Mutating an antibody Fv against an AMP-binding enzyme C-terminal domain-containing protein

The target is an AMP-binding enzyme C-terminal domain-containing protein from Bilateria.

Target sequence, possibly a single domain: MINVSGHLLSTAEIESALTEHGAVAEAAVVSRPHTVKGECLYCFVTLKDCREFNLTLVDQLKRQVREKIGPIATPDFIQNAPGLPKTRSGKIMRRVLRLIARNEKDLGDLSTLADPKVVEVLFSQRCETAA

Starting antibody, numbered sequentially along each chain: VH: EVQLVESGGGLVQPGGSLRLSCAASGFTFSDSWMHWVRQAPGKGLEWVASINPLTGSTSYADSVKGRFTISADTSKNTAYLQMNSLRAEDTAVYYCARDLPSSPLGSFLYWGQGTLVTVSS VL: DIQMTQSPSSLSASVGDRVTITCRASQSIYFFLAWYQQKPGKAPKLLIYSADTLASGVPSRFSGSRSGTDFTLTISSLQPEDFATYYCQQYVGSKSNWLTFGQGTKVEIK

Computed backbone of the complex, before any changes:
């Protein structure tokens, strides 16, 4: 659950709405600090093969979440995630994603990550804060 | 283009204080960690402190904990290093640095030109 | 703390030589290693990050590699502008001293 402007939002519902788009293979939703909202929605999406991550797709994804859940659930940021940080059993490590979204340096113990290089890739794809 | 400009260095007596500034431009200030790295005359590089302007998170080298405070003013795009209880071994050129955007964990693509701090009687 | 042991401390070489500098981490740092070049009176310049990725604008004669906790910077054919001091730096960020540098390697003209 993420508190956006006093509304509690289900990350699972937002992730489900994102994955209903035909281009999306996986999605993960975390929070990021926001000066007005307190917290905002930061989304990672992994695309299906032969799909391009571009501004048109980002707009489609934001609209799809807005239409399925409501305007308050509209993602603030959607980042390309060619890979997600996972344990050996395949569980997405949302703790690491939350730290990446917040641009945090201390990621804790990375020994449980299957592929630590995915962290560098995800940092390189972070969304910039709008001016 | 990205620019980092340090200021505030000078001569100070042991036990004294100085405040260094790093004025930043050419990027969204809250999107990068800001760092201070120092180099004593004729010596290697030593990391000093870091701040995440987005979250306010900070970290310090053990050699400066309790004496130095890093801060940021996002309205001025400026990072600061408040140095208290200065010692002779703090004599160095102090650089501010910014992460490489594609590897923001601490690989420093952008550096200022440095400001000299001399701690001497 | 993660200690970075850099060798040699200095070397002499001629233009056109192949130069190799090594850096050993006291514990695993995965791929989180950077190489810097510094000339006297100047700020350091990032050469390589993620152990083997060239920073933008860095000539292809520079390369990095990793074997376990041993990291190597190679200059395939030394140029006059490459005489400088080189530093490795770990950036794992999981210890009380997040970022540590090697002691430096001075590359001098022979």
């Amino acid at each position: 659950m993420i508190n956006v402007s006093g509304h509690l939002l289900s990350t699972a519902e937002i992730e489900s709405a994102l994955t209903e788009h035909g281009a999306v293979a996986e999605a993960a939703v975390v929070s990021r600090p926001h000066t007005v909202k307190g917290e905002c929605l930061y989304c990672f999406v992994t695309l299906k093969d032969c799909r391009e991550f571009n501004l048109t797709l980002v707009d489609q994804l934001k609209r799809q979440v807005r239409e399925k859940i409501g305007p308050i659930a509209t993602p603030d940021f959607i980042q390309n995630a060619p890979g997600l940080p996972k344990t050996r059993s395949g569980k997405i490590m949302r703790r690491v994603l939350r730290l990446i979204a917040r641009n945090e340096k201390d990621l804790g113990d990375l020994s449980t990550l299957a592929d630590p290089k995915v962290v560098e890739v995800l940092f390189s794809q972070r969304c910039e804060t709008a001016a | 283009e990205v620019q980092l400009v340090e200021s505030g260095g000078g001569l100070v007596q042991p036990g004294g204080s100085l405040r260094l500034s790093c004025a930043a431009s050419g990027f969204t200030f809250s999107d990068s960690w800001m760092h201070w790295v120092r180099q004593a005359p004729g010596k290697g590089l030593e990391w000093v402190a870091s701040i995440n302007p987005l979250t306010g998170s900070t970290s310090y080298a053990d050699s400066v904990k309790g004496r130095f405070t890093i801060s940021a003013d996002t309205s001025k795009n400026t990072a600061y290093l408040q140095m208290n209880s200065l010692r002779a071994e703090d004599t160095a050129v102090y650089y501010c640095a910014r992460d490489l955007p594609s590897s923001p964990l601490g690989s420093f693509l952008y550096w200022g030109q440095g400001t000299l701090v001399t701690v001497s009687s | 703390d993660i200690q970075m042991t850099q060798s040699p401390s200095s070397l002499s070489a001629s233009v056109g030589d192949r130069v190799t500098i090594t850096c050993r981490a006291s514990q695993s740092i995965y791929f989180f290693l950077a190489w810097y070049q510094q000339k006297p009176g100047k700020a350091p310049k990032l050469l390589i990050y993620s152990a083997d990725t060239l920073a933008s604008g860095v000539p292809s004669r520079f390369s990095g590699s990793r074997s376990g906790t041993d990291f190597t910077l190679t200059i395939s054919s030394l140029q006059p502008e490459d005489f400088a001091t080189y530093y490795c730096q770990q950036y794992v960020g999981s210890k009380s001293n997040w970022l540590t540098f090697g002691q430096g390697t001075k590359v001098e003209i022979k």

Every structure and binding outcome here is computed, and none is measured.

1. Heavy S32 grazes target N103, while heavy T55 hydrogen-bonds to and rests against target E104. What is the expected effect of heavy S32H with heavy T55N? Binding is likely impaired relative to the start, which remains the running best. Heavy H32 still grazes target N103. Heavy N55 keeps the hydrogen bond but loses the packing, and heavy L54 leaves target R102. Threonine's methyl group may improve the fit, although neither mutation is tested alone.

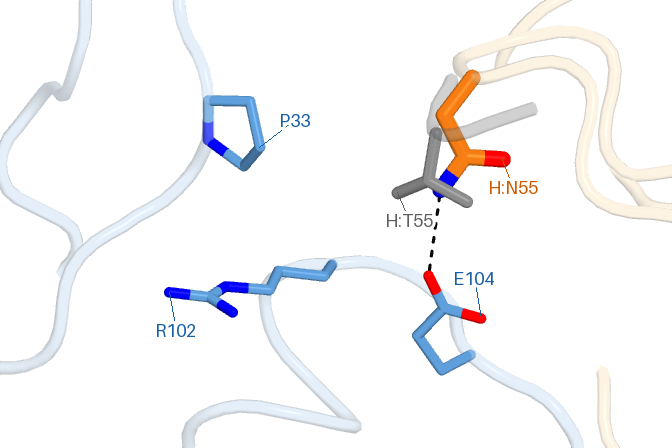
Heavy T55N beside target P33, R102 and E104, with the old side chain gray, the new one orange and target residues blue. Each close-up shows one of several predicted models, with close polar atoms joined by dashes; the description keeps to bonds found in a majority of the models.

2. Heavy T55 holds target E104, and light W98 lies against target K105 and D106. If the running best acquires heavy T55Y and light W98H, which way does predicted binding move? Downward, most likely. Heavy Y55 trades target E104 for P33 and R102, while light H98 finds no stable partner. Light K95 and N97 gain hydrogen bonds to target D106, apparently too little to repay the losses.

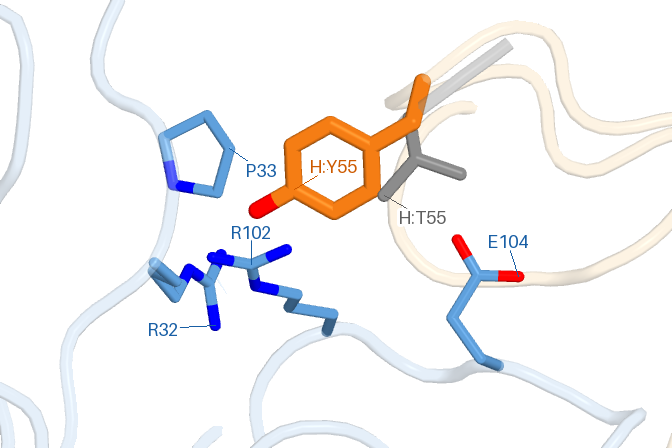
Heavy T55Y with target R32, P33, R102 and E104.

3. Heavy L54, in CDR-H2, leans on target R32 and R102. Is it true that the heavy L54Y mutant and the running best bind about equally? True, by prediction, and the mutation is not kept. The tyrosine meets target T129 instead. Light Y91 gains a hydrogen bond to target E120 while heavy N52 loses one to target R102, so gains and losses plausibly cancel.

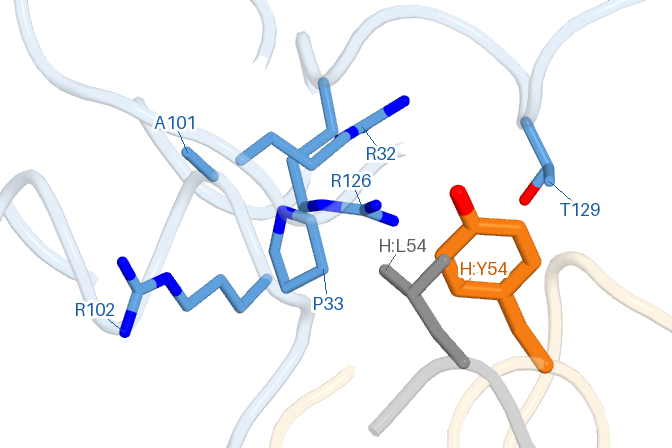
Heavy L54Y among target residues including R32, R102 and T129.

4. Heavy P104, in CDR-H3, touches target F123 and makes a backbone hydrogen bond with target K105. Does the heavy P104Y mutant bind less or more avidly than the running best? It is expected to bind about as avidly, so proline stays. The tyrosine spreads across target K105, L107, V119 and F123, but heavy L105 loses target F123. The larger ring may mostly take over its neighbor's job.

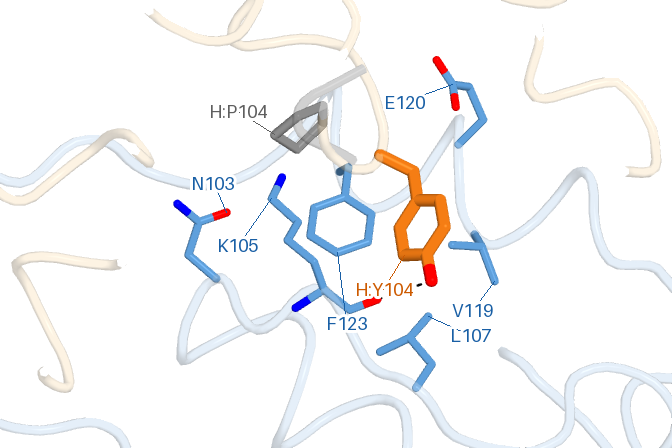
Heavy P104Y with target K105, L107, V119, E120 and F123.

5. Heavy T55 hydrogen-bonds to target E104, and light W98 covers target K105 and D106. After heavy T55K and light W98R, does binding go down? Yes, predicted binding falls sharply. The mutant cannot be placed reliably on the target, so no contacts explain the result. Both mutants that replace this pair fare worse, suggesting that at least one of the original side chains matters.

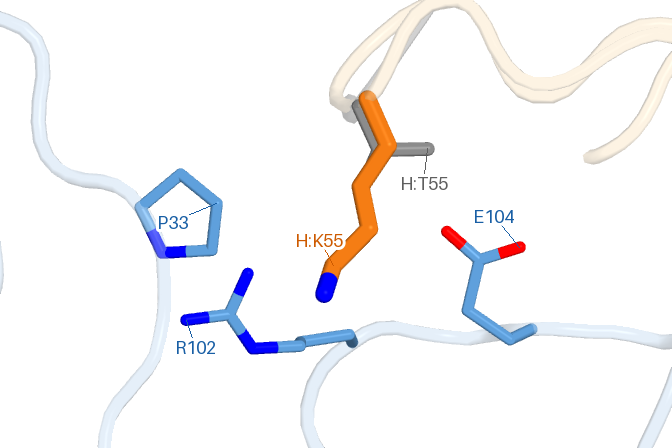
Heavy T55K, with the mutant laid onto the earlier design's pose, near target P33, R102 and E104.

6. Light F32 sits against target E120, and light S94 skims target D106 and G108. What outcome is expected from light F32N with light S94N? Binding is likely comparable, and the running best stands. Light N32 only brushes target E120, light N94 has no lasting contact, and the salt bridge from heavy D99 to target K105 disappears. The contacts do not explain why these losses cost so little.

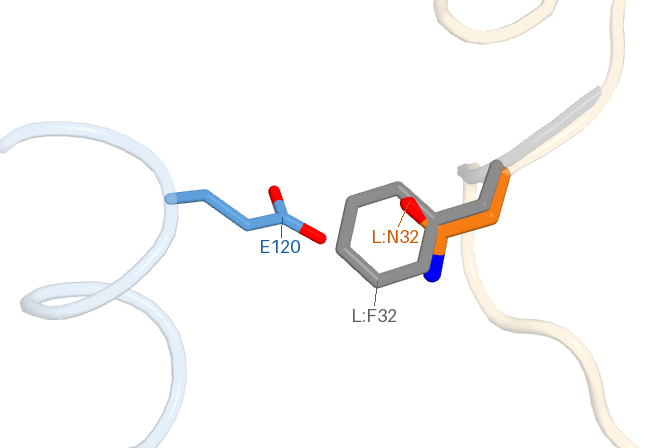
Light F32N near target E120, with the old binder laid onto the new pose.

7. Heavy L100, in CDR-H3, has no stable target contact, and light V92, in CDR-L3, just reaches target K105. Given heavy L100K and light V92Y, where does modelled binding move? Upward, and this mutant becomes the running best. Heavy K100 still lacks a steady partner, and light Y92 merely grazes target L110. These contacts leave the gain unexplained, and neither mutation can be credited alone.

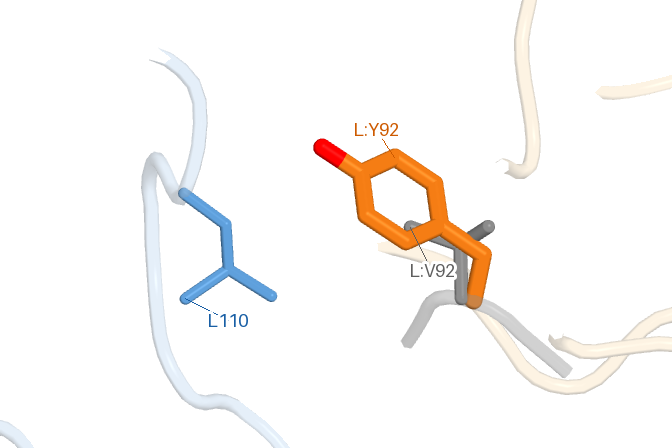
Light V92Y beside target L110.

8. Heavy T28, in CDR-H1, rests on target T129. True or false: does heavy T28L leave binding about equal to that of the running best? False; the mutant is predicted to bind worse. Leucine only skims target T129, A130 and A131. A short, polar side chain seems to fit this end of the target better than a longer, greasy one.

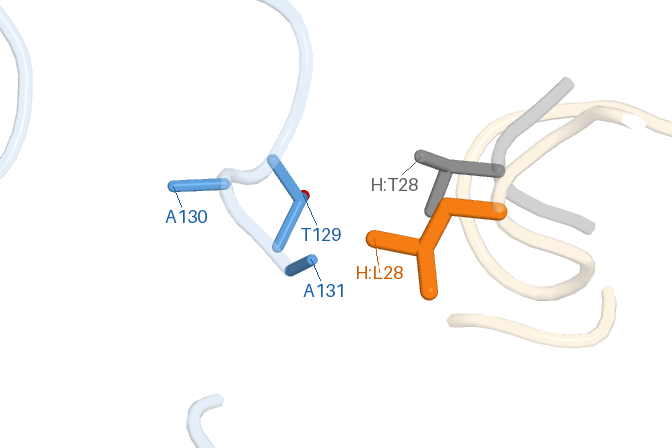
Heavy T28L with target T129, A130 and A131.

9. Heavy P101, in CDR-H3, makes glancing contact with target F123. Would the heavy P101T mutant bind less or more avidly? Far more avidly, by prediction, and it becomes the running best. Threonine settles against target S124 and the antibody shifts. Heavy K100 now engages target E120 and heavy L54 reaches target T129, although heavy W33 leaves target K105. Removing proline's backbone constraint may let the loop seat better along the target helix.

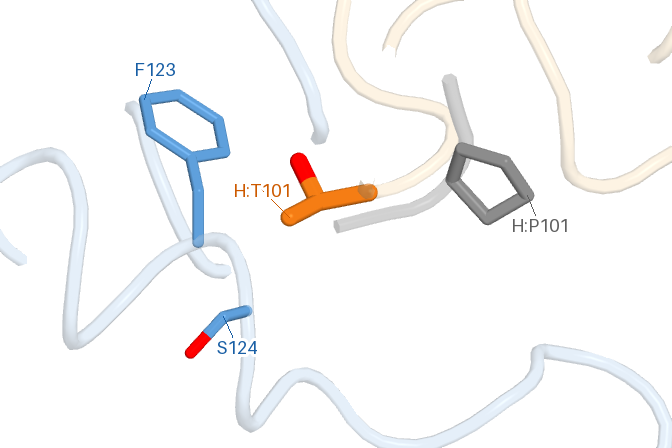
Heavy P101T with target F123 and S124.

10. Heavy L54 now touches target T129. Light Y91 lies against target E120 and hydrogen-bonds to both it and target K105. Does binding drop after heavy L54R and light Y91L? Yes, computed binding drops steeply. Heavy R54 hydrogen-bonds to target T129 but brings positive charge near target R32. Light L91 holds nothing steadily, and heavy K100 loses its salt bridge to target E120. Both repulsion and the loosened hold on that glutamate could contribute.

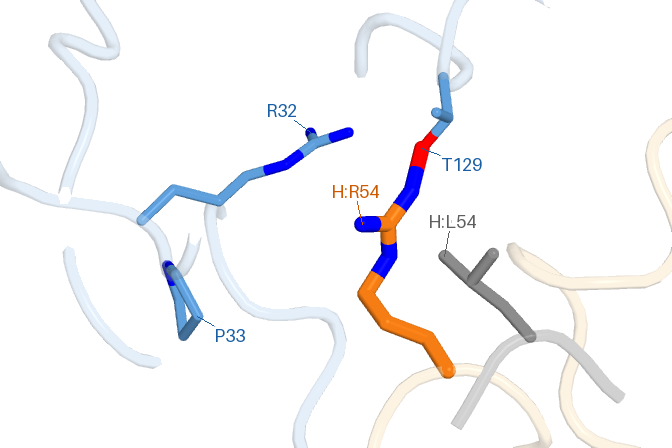
Heavy L54R with target R32, P33 and T129.

11. Heavy D31 hydrogen-bonds with target N103 and T129, but sits against the similarly charged target E128. How is heavy D31Y expected to fare? It is likely comparable to the running best and is not carried forward. Tyrosine rests on target E128 without those hydrogen bonds. Relief from charge repulsion may offset their loss.

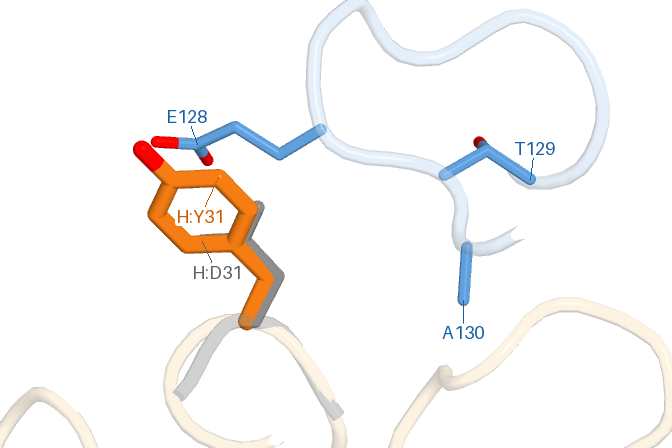
Heavy D31Y with target E128, T129 and A130.

12. Heavy L105 contacts target E120 and F123 and makes a backbone hydrogen bond with target K105. Light K95 has no regular partner. With heavy L105I and light K95H, which direction does predicted binding take? Downward, by a wide margin. Isoleucine keeps the packing but loses the hydrogen bond, and light H95 brushes target D106. Branching next to the backbone may disturb the heavy loop, though the light mutation could share the blame.

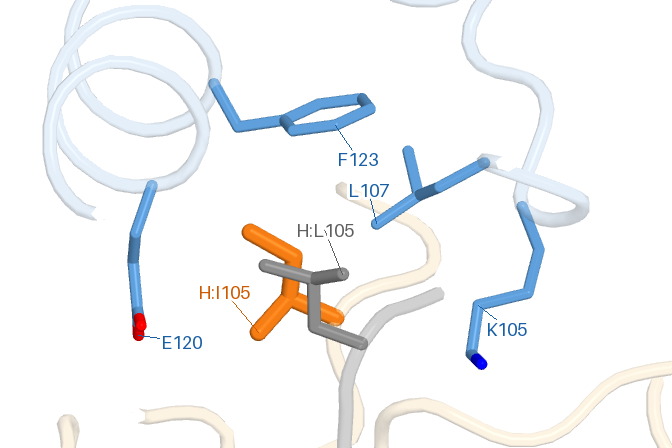
Heavy L105I with target K105, L107, E120 and F123.

13. Heavy T101 rests on target S124, while heavy L105 engages target K105, E120 and F123. Is it true that heavy T101G with heavy L105R binds about as well as the running best? No; modelled binding is far worse. The pose shifts, and glycine makes only faint contacts. Arginine reaches target L107 and F123 but lies near the positive target K105. Lost packing, a floppier loop and repulsion are all plausible causes.

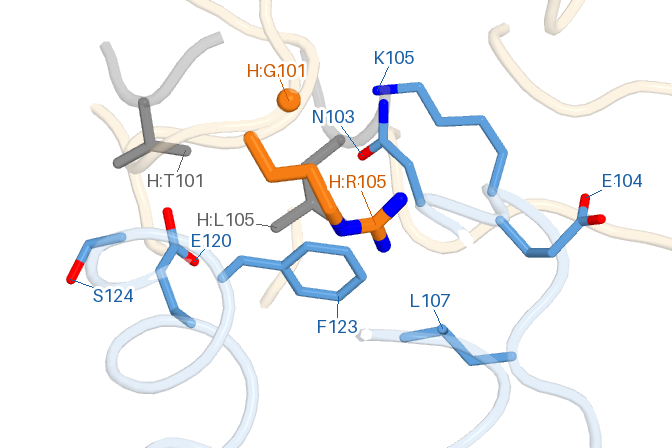
Heavy L105R and T101G with target K105, L107, E120, F123 and S124.

14. Heavy S102, in CDR-H3, lightly touches target N103. Does binding go down after heavy S102D? Yes, it is predicted to fall greatly. Aspartate finds no steady partner, heavy K100 no longer rests on target E120, and heavy L54 leaves target T129. The added charge may unsettle the loop near this acidic surface, though no direct contact shows this.

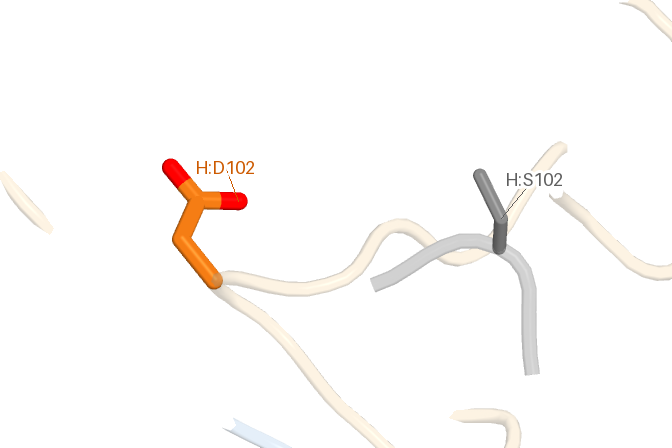
Heavy S102D, with the old binder laid onto the new pose and no target residue close enough to draw.

The best design overall is mutant 9, which carries heavy L100K, heavy P101T and light V92Y. It is predicted to bind far better than the start, with a confidently modelled interface.

Final sequence: VH: EVQLVESGGGLVQPGGSLRLSCAASGFTFSDSWMHWVRQAPGKGLEWVASINPLTGSTSYADSVKGRFTISADTSKNTAYLQMNSLRAEDTAVYYCARDKTSSPLGSFLYWGQGTLVTVSS VL: DIQMTQSPSSLSASVGDRVTITCRASQSIYFFLAWYQQKPGKAPKLLIYSADTLASGVPSRFSGSRSGTDFTLTISSLQPEDFATYYCQQYYGSKSNWLTFGQGTKVEIK

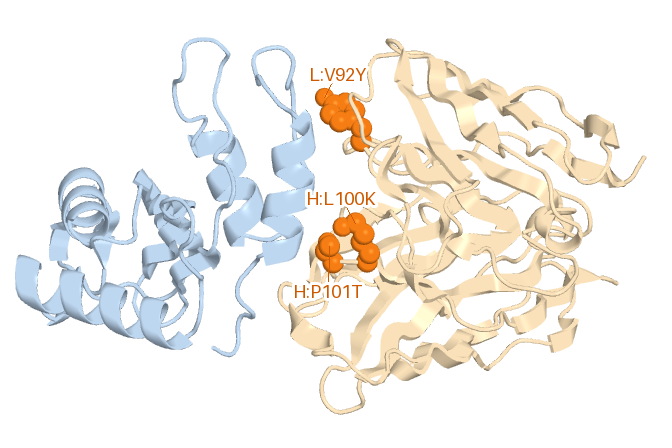
The final complex, with the target pale blue, the binder pale orange and side chains that differ from the start as orange spheres.

The predictions favor a binder that grips the target's P116 to S124 helix and its N103 to S111 loop. The clearest single gain comes from threonine at heavy 101, against target S124. In the best design, target E120 takes a salt bridge from heavy K100 and hydrogen bonds from light S50 and Y91, while target K117 pairs with acidic light D52. Heavy P104 and L105 provide nonpolar cover for target F123. Aromatic light Y30, F32 and Y92 gather around target L110, and light W98 meets target K105.

The predictions also favor keeping threonine at heavy 28 and serine at heavy 102, and they tolerate tyrosine at heavy 31, 54 or 104 without gain where tried. They argue against aspartate at heavy 102. Less certainly, because the evidence comes from paired mutations, they disfavor placing positive charge beside target R32 or K105 and replacing heavy T55, heavy L105, light Y91 or light W98.